Client: The target is a TfoX/Sxy family protein from an unclassified Mesorhizobium: MVERLRAALGQRAFTEQKMFGGTCFMLNGNMLIGTSKRGLLVRVGKAAHETAAARPHARPMEMGGRAMEGYVHVAPEGTATEADLDSWLDLALAFVETLPPKSKPAKVAKKRM

The starting design is a 66-residue minibinder: QSKLLKELKKLIKEAKQGKNPPEARRKLQRLQDKAIEEMRDTKEFAKFVFAVWYFEDIMEEIEKKQ

Predicted starting complex, target first:
Amino acid sequence: MVERLRAALGQRAFTEQKMFGGTCFMLNGNMLIGTSKRGLLVRVGKAAHETAAARPHARPMEMGGRAMEGYVHVAPEGTATEADLDSWLDLALAFVETLPPKSKPAKVAKKRM
Amino acid sequence: QSKLLKELKKLIKEAKQGKNPPEARRKLQRLQDKAIEEMRDTKEFAKFVFAVWYFEDIMEEIEKKQ
């Protein structure tokens, strides 16, 4: 999965962050998509949440029995093909690319130095 | 860095011992409730989510052996 995401992201300014049992891909310091043996954690944003969560093999990401708006859990079956993975990645990119960058502090300081 | 993430990491170590699965799950629920209410940084929140998934993997293994 990590290699498939690297290939699909191409030359975009992404970073990888090690997690418990997984890897999280960051775009300009914003969480984009995470992978583990449980599948994908996909950041789609609040506007796309209901439509994305209704896709095959997807559900709202839940914590403690509460849905996390803007996050979708995609089971491994939901990314069986490259086209399926590309569809999820495109949805995440469509939202995360609208966010202000977090990983680019000025050379002087993070925000107001 | 988050206090909640540090507490969850400690709970993961305790859960690996398999001593009291129902209590470990109750402790996780309390941490999840606090995380939903208190965590605002999406990077720290993603770390917490992955730690919860890892905890669930451990608990599934322990509960299979019962």
């Amino acid at each position: 999965m990590v290699e498939r995401l690297r290939a699909a992201l191409g030359q975009r300014a992404f970073t990888e962050q090690k997690m418990f049992g997984g890897t999280c891909f960051m775009l300009n310091g914003n969480m984009l998509i995470g992978t583990s043996k449980r599948g994908l954690l996909v950041r789609v944003g609040k506007a796309a949440h209901e439509t994305a969560a209704a896709r095959p093999h997807a559900r709202p990401m839940e914590m403690g029995g509460r849905a996390m708006e803007g996050y979708v859990h995609v089971a491994p079956e939901g990314t069986a093909t490259e086209a399926d993975l590309d569809s999820w990645l495109d949805l995440a990119l469509a939202f995360v690319e609208t966010l202000p960058p977090k990983s680019k502090p000025a050379k002087v300081a993070k925000k107001r130095m | 860095q988050s206090k909640l993430l540090k507490e969850l990491k400690k709970l993961i170590k305790e859960a690996k011992q398999g001593k009291n699965p129902p209590e470990a799950r109750r402790k996780l629920q309390r941490l999840q409730d606090k995380a939903i209410e208190e965590m605002r940084d999406t990077k720290e929140f993603a770390k917490f989510v992955f730690a919860v998934w890892y905890f669930e993997d451990i608990m599934e293994e322990i509960e299979k052996k019962q």

How does it sit?

Consultant: The structures and the effects of each edit are computed, not measured. Binder helix 3 lies across the target's strands and loops, with F50 against target M19, G22 and G34 to S36, and W53 against target S36, R38, L41, M61 and H73. Binder D57 forms salt bridges with target K37 and R38. From helix 2, Q32 and I36 meet the target loop around M63, while K9 and I12 of helix 1 rest on target F20. Each trial edits the best design so far, the parent sequence.

Client: Tighter or looser binding after V49A?

Consultant: Neither, really, in the prediction. Valine sits against target L41, M63 and M68, whereas alanine only grazes L41, M61 and M63. That packing seems dispensable here, but with nothing gained, V49 stays.

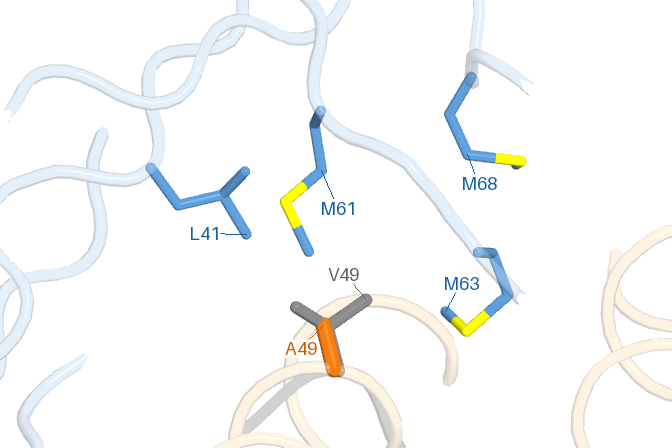
V49A beside target L41, M61, M63 and M68, with the old side chain gray, the new one orange and target residues blue. Dashes in these pictures mark polar contacts in a single prediction; the text follows the consensus of the predictions, so the two can differ.

Client: True or false: F50Y would outperform the parent sequence.

Consultant: False, they are predicted to tie. The ring keeps much the same site, adding target F20 and a hydrogen bond to the target T35 backbone. Binder V49 loses its packing, however, so gains and losses may cancel.

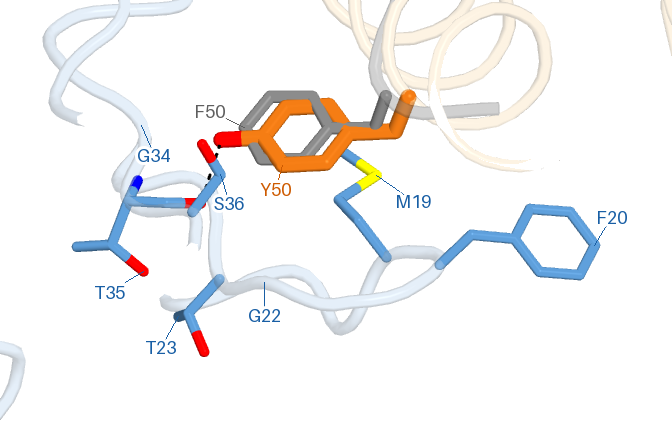
F50Y with target M19, F20, G22 and G34 to S36.

Client: Is binding diminished in the T42P variant?

Consultant: No, predicted binding is enhanced, and T42P is carried forward. Threonine only brushes target R43, Y71 and K102, while proline settles against R43. Binder D41 gains a salt bridge to target K102, and binder K43 a hydrogen bond to target Q17. Proline often suits the start of a helix and may steady helix 3.

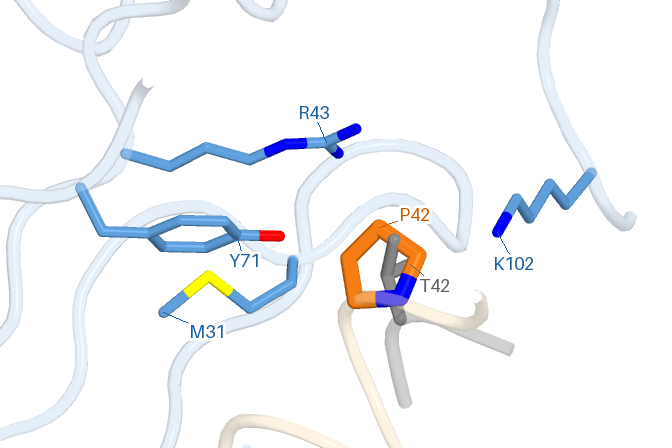
T42P with target M31, R43, Y71 and K102.

Client: Do Q32N, K47Y and F50Y together make the binder stickier?

Consultant: No, far less sticky, as modelled. The shorter N32 nearly loses target M63 and G64, although Y47 adds target F20 and Y50 hydrogen-bonds to the target backbone at G34 and T35. F50Y alone ties earlier, which casts suspicion on the other edits or the combination.

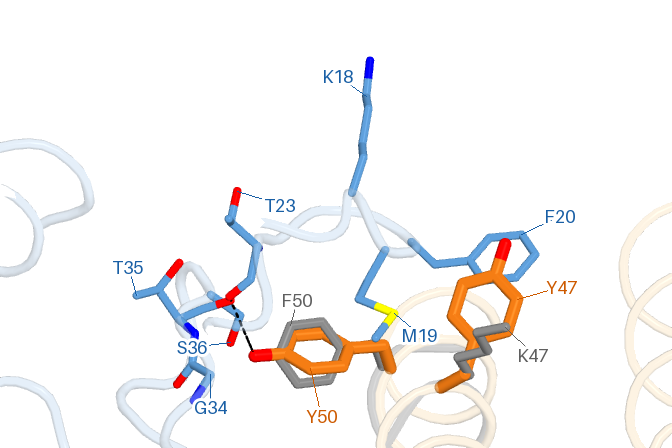
F50Y and K47Y with target M19, F20, G34 and T35.

Client: What does D57T do to the strength of the complex?

Consultant: It is predicted to weaken it greatly. Threonine touches target R38 but cannot replace aspartate's salt bridges to K37 and R38. The bridge from binder D41 to target K102 also goes. The basic loop probably needs an acidic partner at position 57.

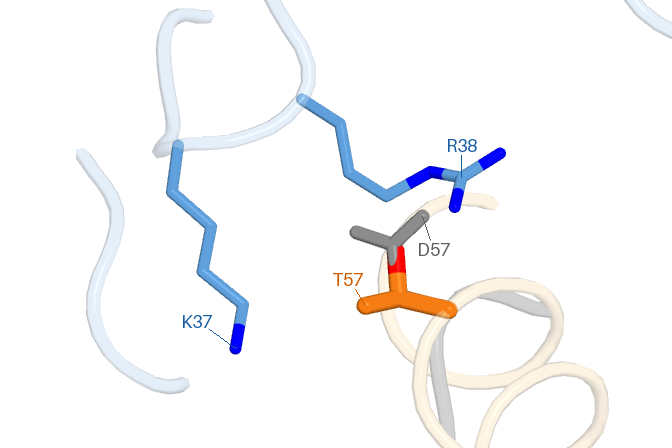
D57T with target K37 and R38, the old binder laid onto the new pose.

Client: Tighter or looser after K9E?

Consultant: Neither, by the prediction. Both side chains lean on target F20, presumably through their carbon stems, which would explain why reversing the charge matters little.

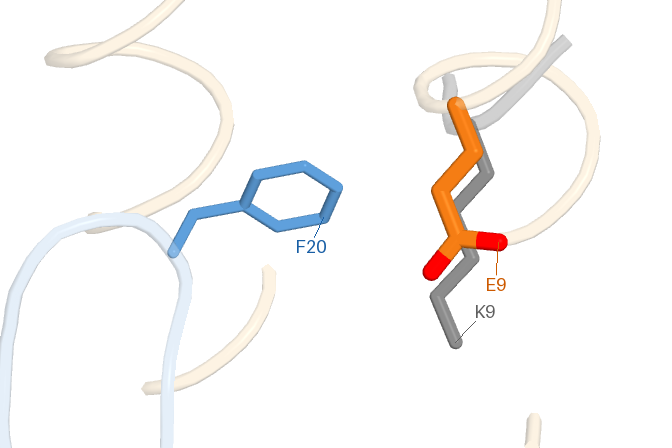
K9E beside target F20.

Client: True or false: K47I would outperform the parent sequence.

Consultant: True, it is expected to bind better, and K47I joins T42P. Lysine contacts target M19, while isoleucine reaches Q17, M19 and F20. Binder L5 also meets target F20. A nonpolar side chain plausibly suits this largely greasy patch better than a charged one.

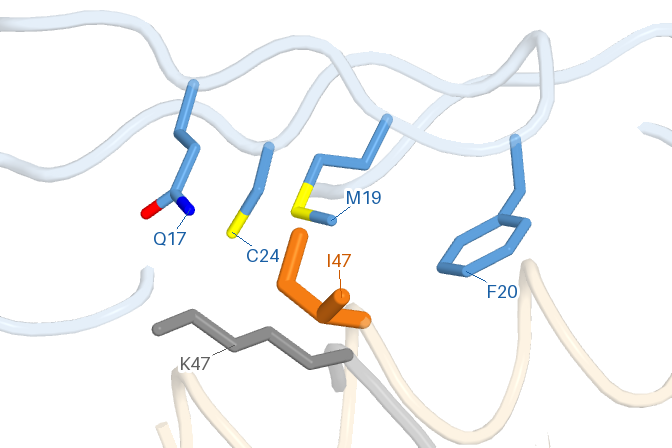
K47I with target Q17, M19, F20 and C24.

Client: Is binding diminished with I12V, I47F and F50P?

Consultant: Yes, sharply, in the prediction. V12 still touches target F20, and F47 trades it for target C24. P50 meets target L41 but gives up the ring's hold on G22, T23, C24 and G34. Losing that ring and placing proline mid-helix is a likely cause, though no edit is isolated.

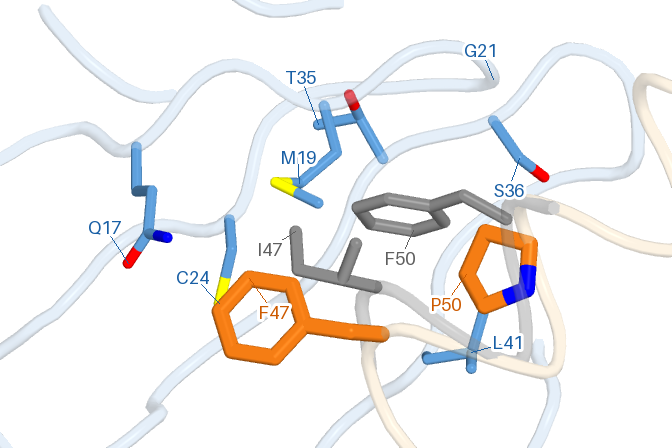
F50P and I47F with target Q17, M19, C24 and L41.

Client: What does Y54M do to the strength of the complex?

Consultant: Nothing notable is predicted, so Y54 stays. Methionine keeps tyrosine's contact with target F20 and adds G21, G22 and S36. Losses elsewhere, including the bridge from binder D41 to target K102, may offset this.

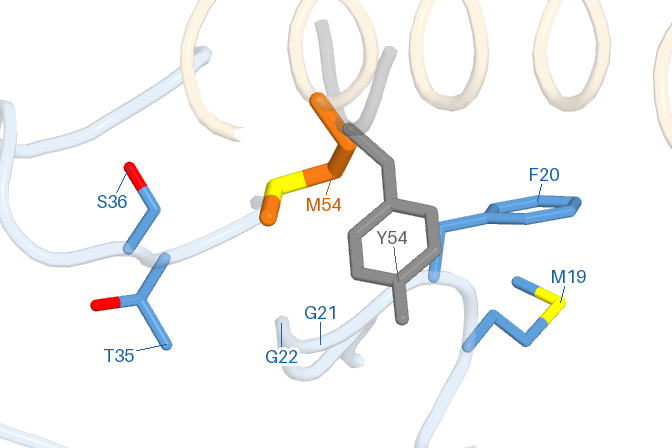
Y54M with target F20, G21, G22 and S36, the old binder laid onto the new pose.

Client: Does W53F make the binder stickier?

Consultant: No, it is modelled as much less sticky. Tryptophan spans target S36, R38, M61 and H73, while phenylalanine keeps only R38 and M61. In this parent sequence, the smaller ring appears to underfill the site.

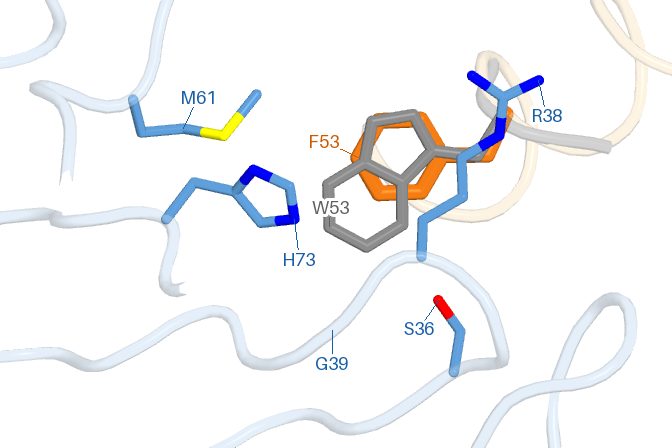
W53F with target S36, R38, M61 and H73.

Client: Tighter or looser after E56N?

Consultant: Much looser, as computed. Glutamate only skims target R38. Asparagine hydrogen-bonds to the target E62 backbone, and the binder shifts. The move, or the loss of negative charge near the basic loop, may outweigh the new bond.

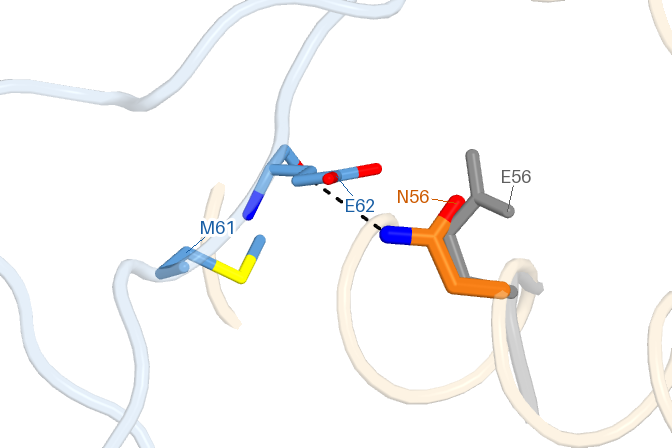
E56N with target M61 and E62, the old binder laid onto the new pose.

Client: True or false: I12T would outperform the parent sequence.

Consultant: False, the prediction is a tie. Isoleucine rests on target F20, while threonine has no lasting contact, suggesting that this touch from helix 1 contributes little.

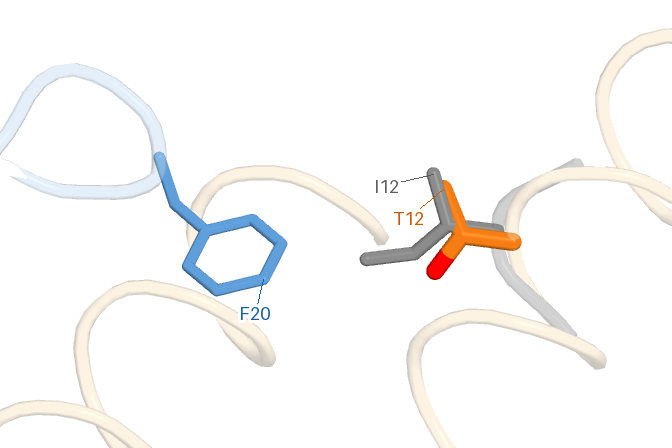
I12T beside target F20.

Client: Is binding diminished in the D57Y variant?

Consultant: Yes, predicted binding falls steeply. Tyrosine lies against target R38, but the salt bridges to K37 and R38 vanish and the binder moves. A small and a large neutral replacement both fare badly, which points to the charge.

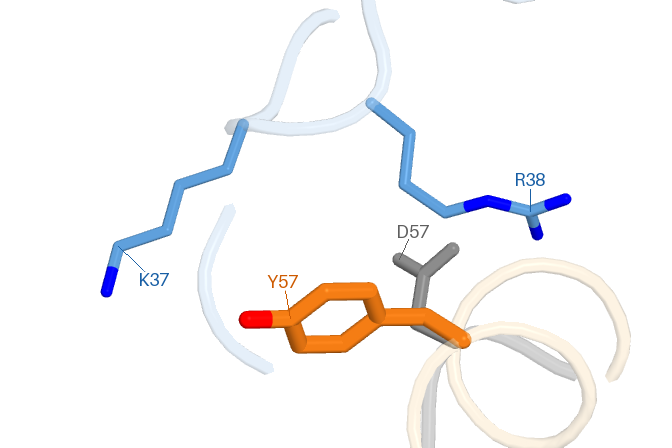
D57Y with target K37 and R38, the old binder laid onto the new pose.

Client: Does I47M make the binder stickier?

Consultant: No, about equally sticky in the prediction, so I47 stays. Methionine keeps target Q17 and M19 and exchanges F20 for C24. Either aliphatic shape seems to serve.

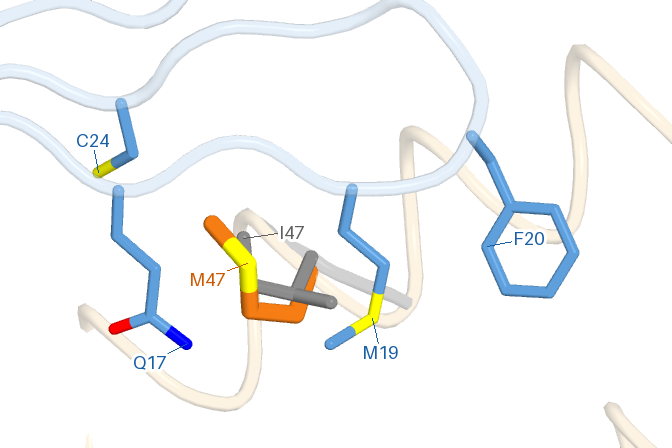
I47M with target Q17, M19, F20 and C24.

Client: What does Q32L do to the strength of the complex?

Consultant: It weakens the modelled complex greatly. Both residues sit against target M63 and G64, so the contacts do not explain the drop. Glutamine's polar tip may suit the loop's backbone, but that is conjecture.

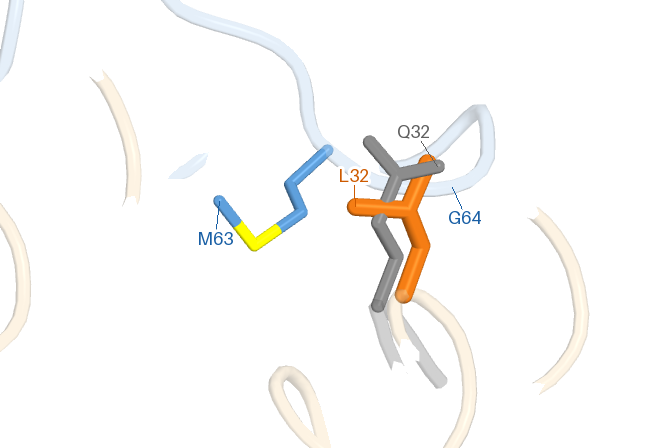
Q32L with target M63 and G64.

Client: Tighter or looser after W53F, Y54M and I58V together?

Consultant: Tighter, by the prediction, and all three are carried forward. The binder resettles so that F53 covers tryptophan's former partners, adds target L40 and L41, and makes a backbone hydrogen bond to target R38. M54 extends beyond target F20 to G22 and S36. V58 grazes target F20, where isoleucine has no stable contact, and binder Q32 hydrogen-bonds to the target G64 backbone.

Alone, W53F is far worse and Y54M is neutral, so the smaller ring seems to depend on its neighbours and the new pose. I58V is never tried alone, and no single edit earns the credit.

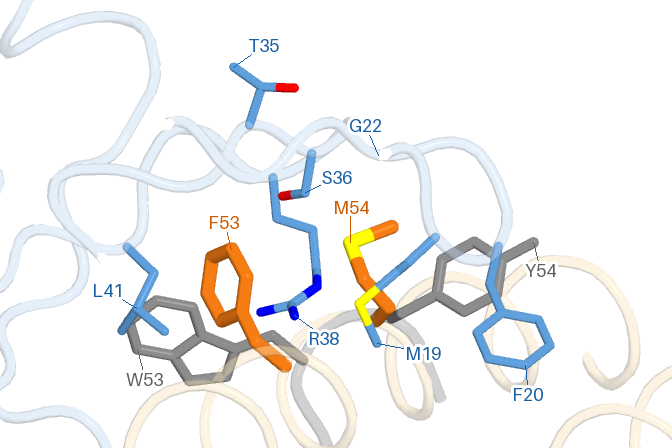
W53F and Y54M with target F20, G22, S36, R38 and L41, the old binder laid onto the new pose.

Client: True or false: Q29F would outperform the parent sequence.

Consultant: False, it is predicted to underperform. Phenylalanine presses on target G64, which glutamine hardly reaches, but binder K13 loses target F20 and binder E60 loses target R38. A glycine offers a ring little surface, perhaps too little to compensate.

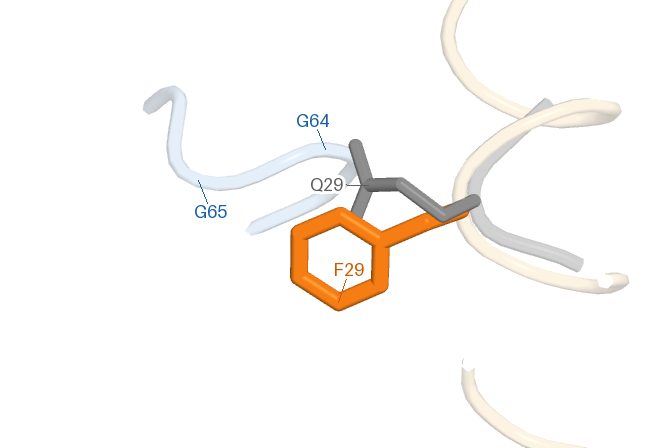
Q29F with target G64 and G65.

Client: Is binding diminished in the M59Y variant?

Consultant: Yes, heavily, as computed. Neither residue holds a contact with the target, though binder K13 loses target F20 and binder A46 loses target R43. Direct contacts give no explanation; the bulky ring might disturb the binder's own helix packing.

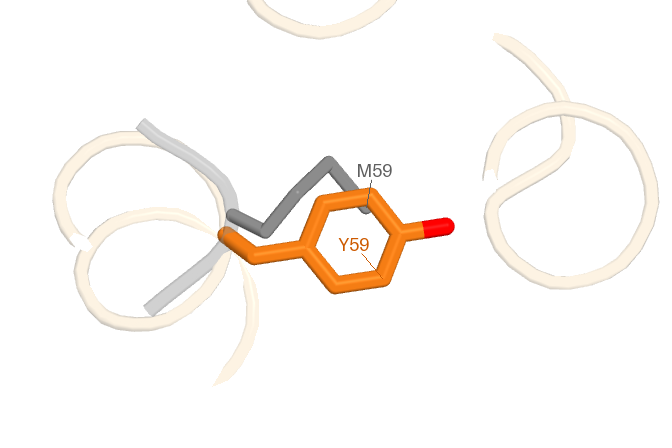
M59Y, with no target residue near enough to draw.

Client: Do F50M, A51G and I62A make the binder stickier?

Consultant: No, far less sticky is the prediction. M50 keeps target G22 and T23 but loses the ring's contacts with M19, C24, M31, G34 and L41, and the binder shifts. Position 51 swaps a faint touch on target M19 for one on F20, while position 62 stays off the interface. The missing ring and glycine's tendency to loosen helices are both plausible causes, which this trial cannot separate.

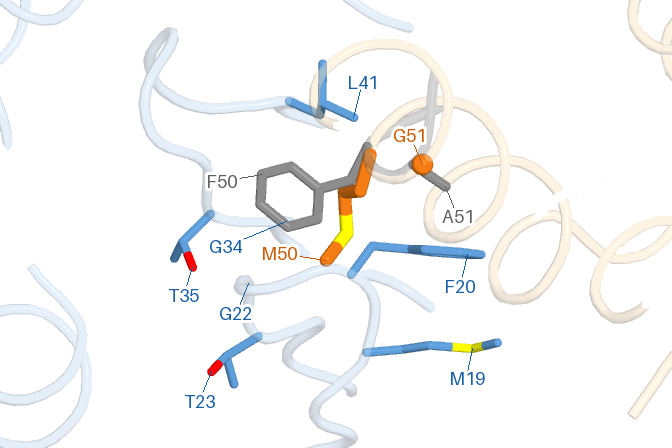
F50M and A51G with target M19, F20, G22, T23, G34 and L41, the old binder laid onto the new pose.

Client: Which design is best overall?

Consultant: The one carrying T42P, K47I, W53F, Y54M and I58V. It is predicted to bind far better than the start, with a confidently modelled interface: QSKLLKELKKLIKEAKQGKNPPEARRKLQRLQDKAIEEMRDPKEFAIFVFAVFMFEDVMEEIEKKQ

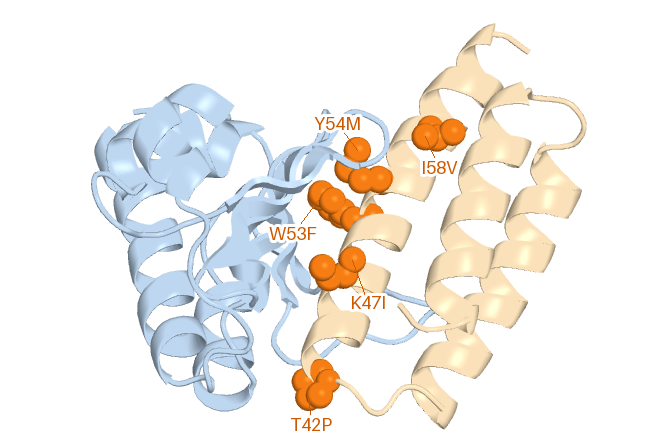
The final complex, with the target pale blue, the binder pale orange and side chains that differ from the start as orange spheres.

Client: What does this target want from a binder?

Consultant: The predictions favor a helix 3 with a nonpolar face followed by acidic residues. They favor proline at binder position 42, isoleucine or methionine at 47 against target M19, and an aromatic ring at 50 over target G22 and G34, although that ring is only ever removed alongside other edits. Position 53 needs to fill the site between target S36, R38, M61 and H73, with tryptophan or, better, phenylalanine accompanied by binder M54 and V58.

They also favor keeping binder D57 and E56 near target K37 and R38, and binder Q32 against target M63 and G64. Binder positions 9, 12 and 49 tolerate the single edits tried.

They disfavor neutral replacements at 56 or 57, leucine at 32, W53F alone, and the aromatic edits at 29 and 59. Proline or glycine in the middle of helix 3 is probably best avoided too.